Designing a minibinder against Cmr5

The target is the CRISPR type III-B/RAMP module-associated protein Cmr5 from Paenibacillus.

Target sequence: MKSVAHTYAEKALHSIRQIESSSNDKEYGRLCQLFPSMLLVNGLRLTVAFFRSKAGSDPSSNHGRYLSDMEAALGISSWEKELSSPHMTEYRDLSQRTLKAAVWFKRYAEAILRVEASDSMDA

Starting binder sequence: SKYITAEQLNPLFQKLEKRLAKDKSPNAERKEEQVKFAGKILRKVYRLDGGRITFRQVQFFLRELLQ

Computed backbone of the complex, before any changes:
Amino acid sequence: MKSVAHTYAEKALHSIRQIESSSNDKEYGRLCQLFPSMLLVNGLRLTVAFFRSKAGSDPSSNHGRYLSDMEAALGISSWEKELSSPHMTEYRDLSQRTLKAAVWFKRYAEAILRVEASDSMDA
Amino acid sequence: SKYITAEQLNPLFQKLEKRLAKDKSPNAERKEEQVKFAGKILRKVYRLDGGRITFRQVQFFLRELLQ
């Protein structure tokens, strides 16, 4: 049985490998740094709302792609469904799992996409 | 640090939408669409978070959205 951390690491690596060497891989890497930082300061619902707002009608944008990649890493069907629930315990659990997964995305983006490391998440 | 009220949140987006609708600069139409979309999403988040969104969080959201 794989650990949750092992699963997040595998999914993050897959997503980073798929974006690697695309014309906008640096932007995706910067989003990997931004998301966990924004999550810690503003909470999960507002962070996802921001990425959805930036993606707009373009799910293939890097903001849209990041949200989709995180859905896959977390094993959820959609952010809209998960975040529309009023249940605080489920929301806190999802927020904690999302942060753990997002840290793996950030680590791989810094290592593989060669974006500058962020001091706020130097773990 | 103070939570924004519903009476403050909705007019903020309406005012920004009106300003962008009059704006003739490049990307003004795209930004107006983004603000309208963001407004719909943020109002839903506001209800789900029980009105616990601060003025600073809204300011940050809009600043980053409109860059």

All structures and binding outcomes described here are computed predictions, not measurements.

Q: In the binder's second helix, F37 rests against the target's S53 and G56. What does F37K do?

A: The variant is expected to be a weaker binder than the starting design, which is kept. The lysine hydrogen-bonds to the backbone of target G56 but no longer lies against S53. The new bond probably cannot replace the ring's broad contact.

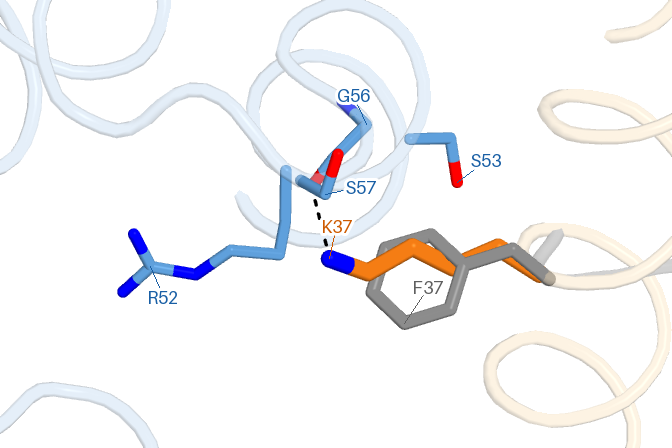
F37K near target R52, S53, G56 and S57, with the old side chain in gray, the new one in orange and target residues in blue. Throughout, dashed lines are the polar contacts of just the one model drawn; the text goes by what most predictions agree on, which may be fewer bonds.

Q: E64, in the binder's third helix, touches target F50. How does E64R fare?

A: A stronger binder is expected, and this becomes the best design so far. The arginine still meets F50, while binder V45 and I53 gain contact with target L46. A positive side chain may suit the aromatic ring better than a negative one.

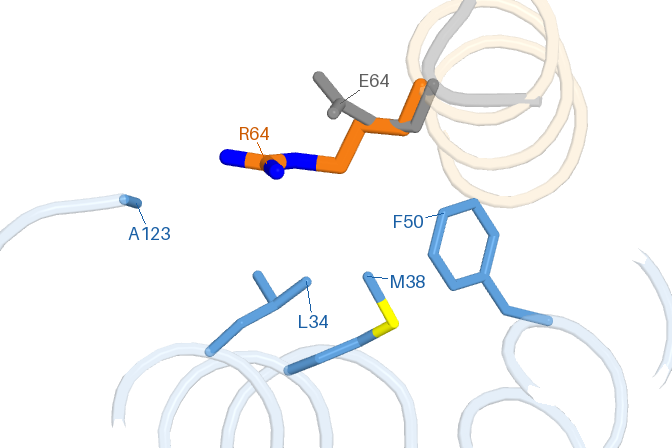
E64R with target L34, M38, F50 and A123.

Q: Also in the third helix, binder F61 lies against target A49 and F50. What follows from F61G?

A: This variant is expected to be a much weaker binder than the best design so far and is dropped. It cannot be placed reliably on the target. Removing the ring probably leaves a hole in the nonpolar contact, and glycine may also loosen the helix.

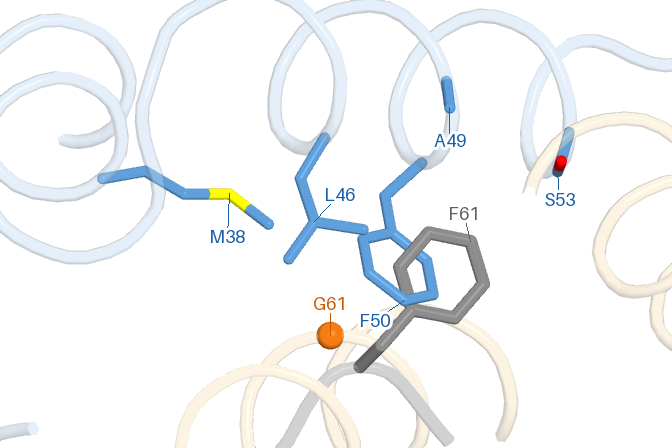
F61G with target M38, L46, A49, F50 and S53.

Q: Binder D49, in the second helix, forms a salt bridge with target R45. What happens with D49E?

A: The substitution is expected to give a stronger binder and is carried forward alongside E64R. The bridge remains, binder K44 gains another with target E80, and binder Q34 hydrogen-bonds to the backbone of target K54. Glutamate's extra reach may let the helix settle more comfortably while keeping the charges paired.

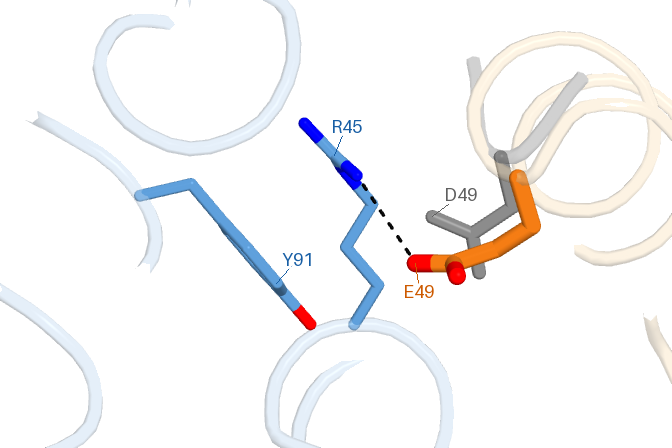
D49E with target R45 and Y91.

Q: Midway along the second helix, binder I41 sits against target A49 and R52. How does I41L compare?

A: It is expected to be a stronger binder, so I41L joins the best design so far. Leucine touches the same residues, and the contacts alone do not explain the gain. Its shape may fit better, and it generally favors helices more than isoleucine does.

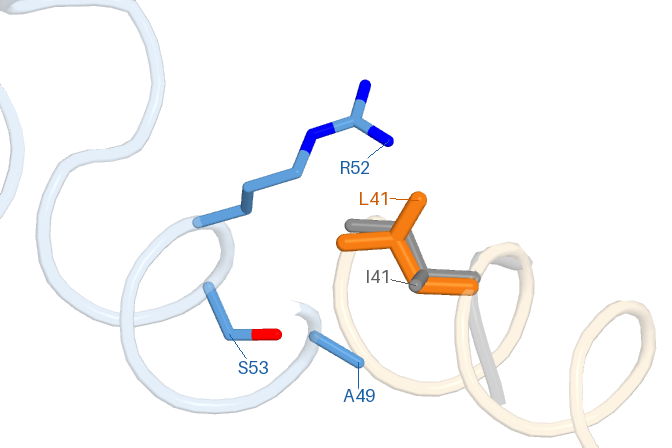
I41L with target A49, R52 and S53.

Q: Binder E49 now makes the salt bridge to target R45. What is the effect of E49A?

A: A far weaker binder is expected, and E49 stays. Alanine only grazes R45, and the bridge between binder K44 and target E80 also disappears. The charge pair at position 49 seems to steady this end of the interface.

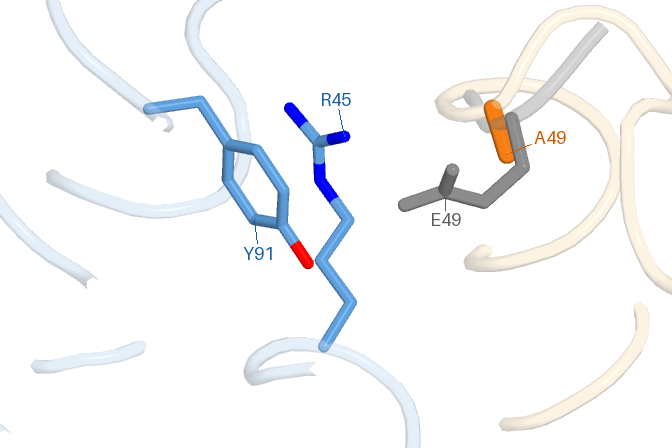
E49A with target R45 and Y91.

Q: E7, in the binder's first helix, has no lasting contact with the target. What comes of E7K?

A: Predicted binding is essentially unchanged, and the substitution is not adopted. Lysine makes no steady contact either, which likely explains why reversing the charge matters so little.

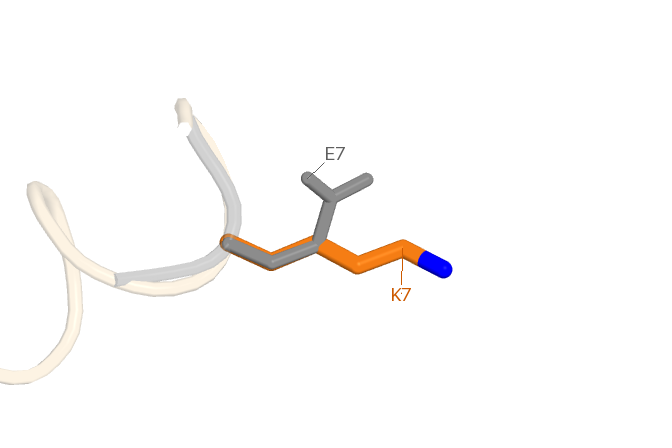
E7K, with no target residue close enough to be drawn.

Q: In the third helix, binder Q57 leans on target L46. What does Q57W bring?

A: The result is expected to be a much weaker binder and is set aside. Tryptophan reaches target N42 as well as L46, but binder V45 loses target R45 and binder F61 loses target A49. The bulky ring may push its neighbors out of place.

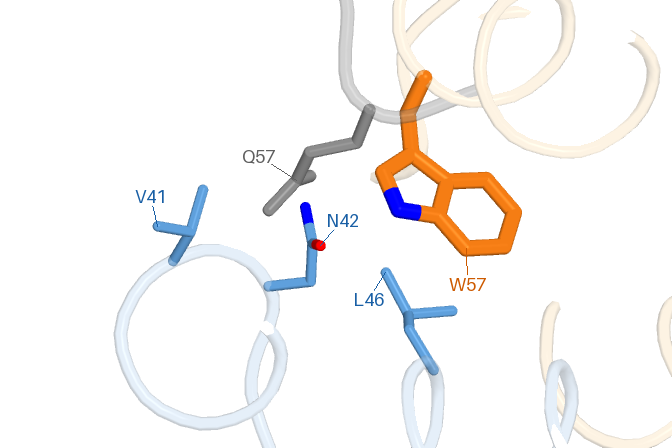
Q57W with target V41, N42 and L46.

Q: Binder Q59, in the same helix, has no regular partner on the target. How does Q59T turn out?

A: This round is expected to yield a binder of about the same strength, so Q59 remains. Threonine also stays clear of the target, suggesting that this position contributes little to the interface.

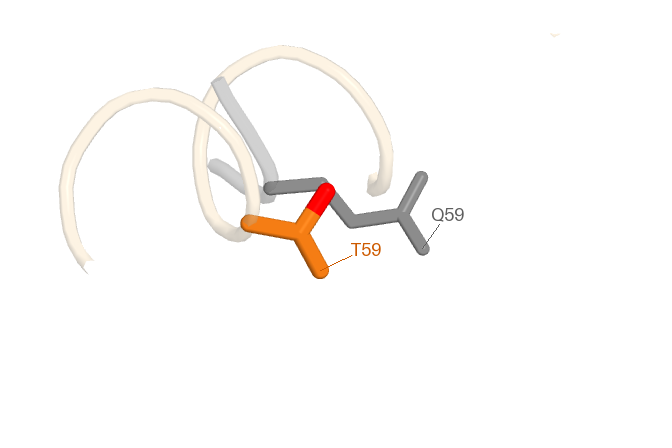
Q59T, with no target residue near enough to show.

Q: In the second helix, binder V45 nestles against target R45 and L46. What happens with V45L?

A: Leucine here is expected to make a much weaker binder, and valine is kept. The new side chain touches R45 but loses L46, while binder R30 comes close to the similarly charged target K54. The space appears to fit valine closely, so a longer side chain may shift the helix.

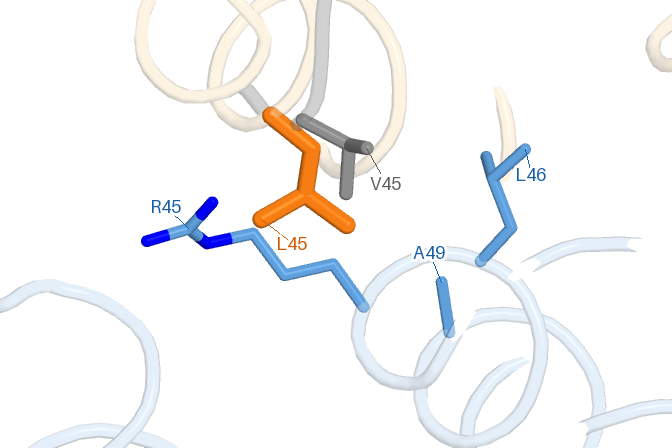
V45L with target R45, L46 and A49.

Q: Near the end of the third helix, binder L65 lies along target S53 and K54. What does L65E do?

A: The variant is expected to be a weaker binder and is not kept. Glutamate hydrogen-bonds to S53 but forms no salt bridge with K54, and binder Q34 loses its bond to that residue's backbone. Nonpolar contact seems more useful here than the added charge.

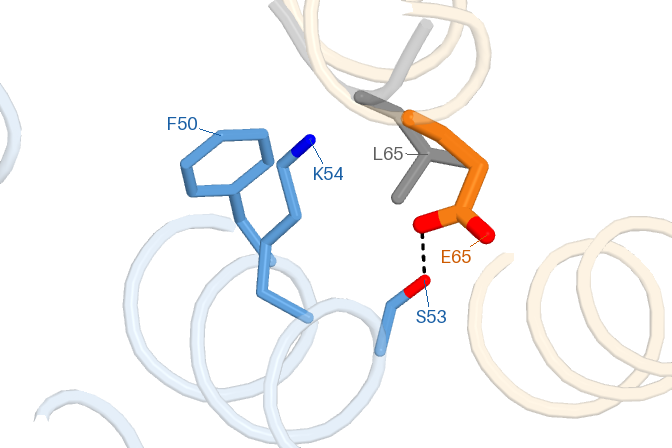
L65E with target F50, S53 and K54.

Q: Returning to binder E49 and its salt bridge with target R45, how does E49W fare?

A: It is expected to be a far weaker binder than the best design so far, which stands. No dependable bound arrangement emerges. Tryptophan cannot supply the negative charge that R45 seems to need, and its bulk may add to the problem.

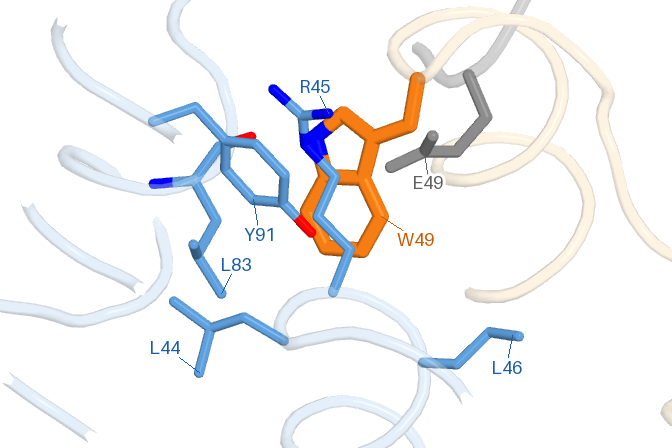
E49W laid onto the earlier design's pose, with target L44, R45, L46, L83 and Y91.

Q: With binder V45 in contact with target R45 and L46, what follows from V45A?

A: A weaker binder is expected, so valine stays. Alanine keeps R45 but loses L46, and the salt bridge from binder K44 to target E80 goes, although hydrogen bonds appear elsewhere. Both alanine and leucine miss L46, suggesting that valine's size and branching fit this spot.

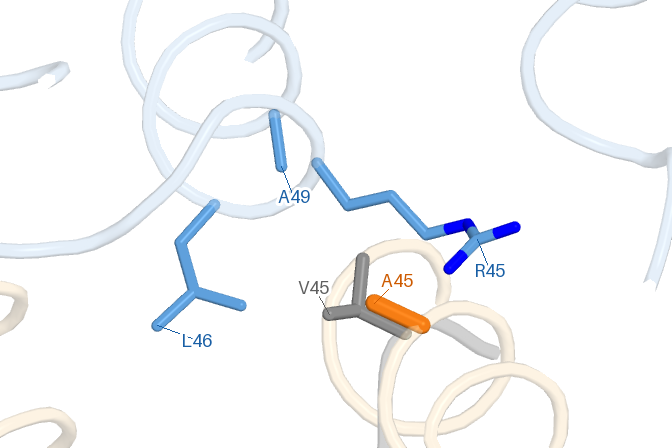
V45A with target R45, L46 and A49.

Q: Binder L48, in the second helix, touches target R45 and S84. What is the effect of L48W?

A: The variant is expected to be neither a stronger nor a weaker binder, and L48 is retained. Tryptophan also reaches target E80 and L83, but binder K44 loses its hydrogen bond to target S84 and approaches the positive target R52. These gains and losses may cancel.

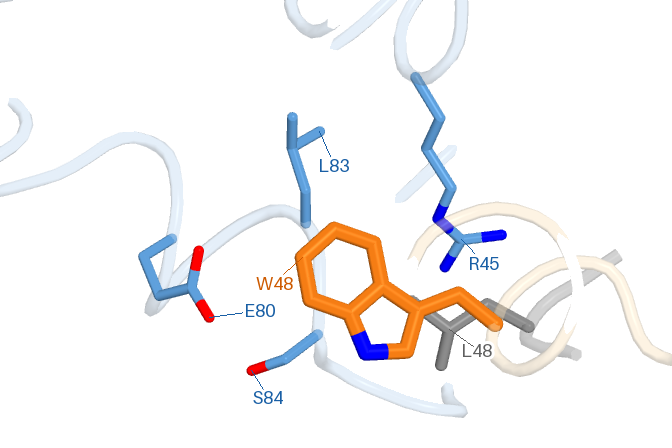
L48W with target R45, E80, L83 and S84.

Q: In the best design so far, binder F61 covers target L46, A49 and F50. How does F61W compare?

A: This substitution is expected to produce a weaker binder and is passed over. Tryptophan keeps those partners, reaches target M38 and hydrogen-bonds to the backbone of L46, while binder L65 slips off target S53. The larger ring may crowd a site that phenylalanine already fills.

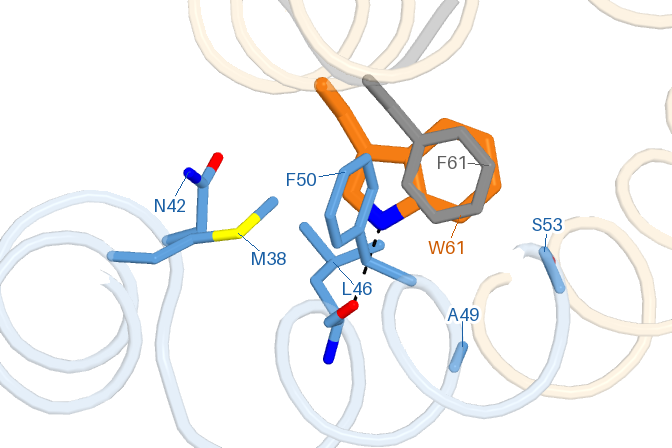
F61W with target M38, N42, L46, A49, F50 and S53.

Q: Binder L41 rests on target A49 and R52. What comes of L41K?

A: A much weaker binder is expected, and leucine remains. Lysine gives up the snug fit against both residues and puts its positive charge near that of R52. Repulsion and lost nonpolar contact probably both contribute.

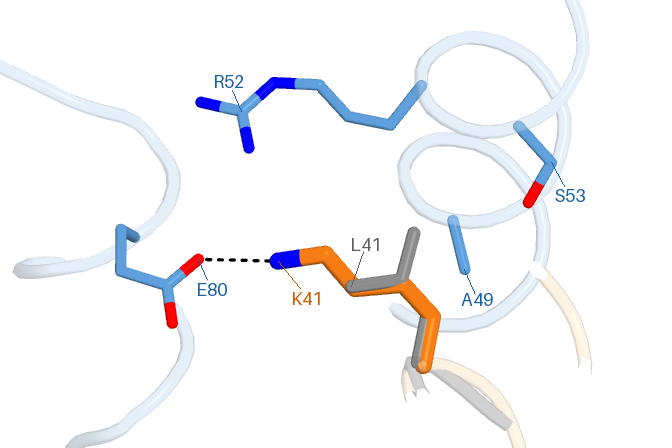
L41K with target A49, R52, S53 and E80.

Q: What happens when binder F61, seated against target L46, A49 and F50, is changed by F61Y?

A: The variant is expected to be a weaker binder, so phenylalanine is kept. Tyrosine holds the same contacts and adds hydrogen bonds to target S53 and the backbone of A49, while binder F37 loses target R52. As with tryptophan, new bonds may not repay the cost of fitting a larger, more polar group here.

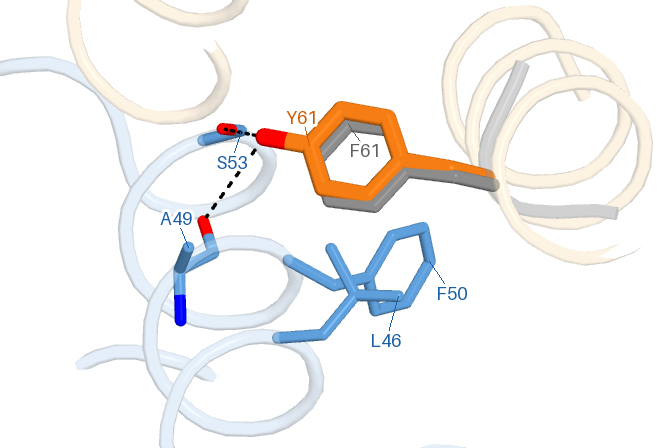
F61Y with target L46, A49, F50 and S53.

Q: Binder E49 pairs with the charge of target R45. What does E49Y do?

A: Tyrosine is expected to make a far weaker binder and is not adopted. The model finds no trustworthy placement on the target. Since alanine and tryptophan also fare badly, the missing negative charge is the likeliest common cause.

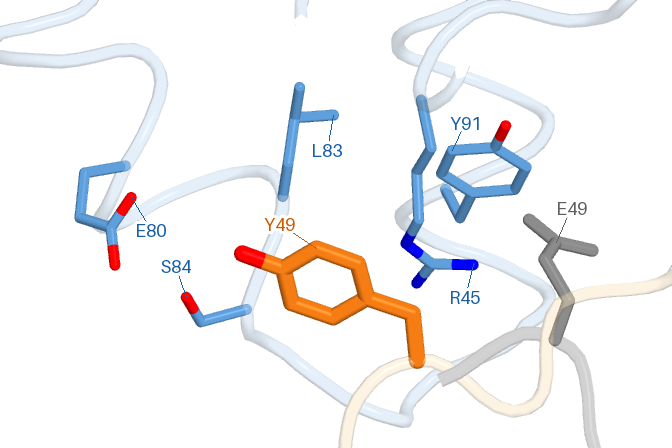
E49Y laid onto the earlier design's pose, with target R45, E80, L83, S84 and Y91.

The best design overall carries I41L/D49E/E64R. It is expected to be a much stronger binder than the starting design, and its interface is predicted with confidence.

Final binder sequence: SKYITAEQLNPLFQKLEKRLAKDKSPNAERKEEQVKFAGKLLRKVYRLEGGRITFRQVQFFLRRLLQ

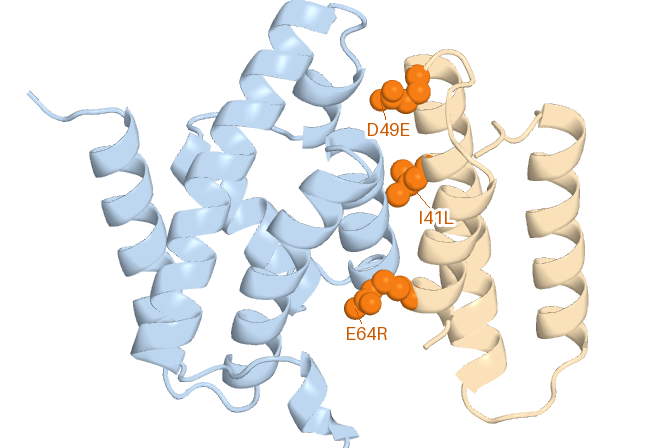
The whole final complex, with the target in pale blue, the binder in pale orange and side chains that differ from the start as orange spheres.

The predictions favor a binder whose second and third helices fit closely over target L46, A49 and F50. That means phenylalanine at binder position 61, valine at 45 and leucine at 41, supported by F37 and L65 around target S53. They also favor an acid at binder position 49, preferably glutamate, to pair with target R45, and arginine at 64 beside target L34 and F50. Binder K44 adds polar links to target E80 and S84.

The changes to avoid, by these predictions, are removing the acid at binder position 49, resizing 45 or 61, putting tryptophan at 57, and introducing lysine at 37 or 41 or glutamate at 65. Binder position 48 tolerates tryptophan, and the substitutions tried at 7 and 59 make little difference. Throughout, close fit and well-placed charges appear to matter more than extra bulk or extra hydrogen bonds.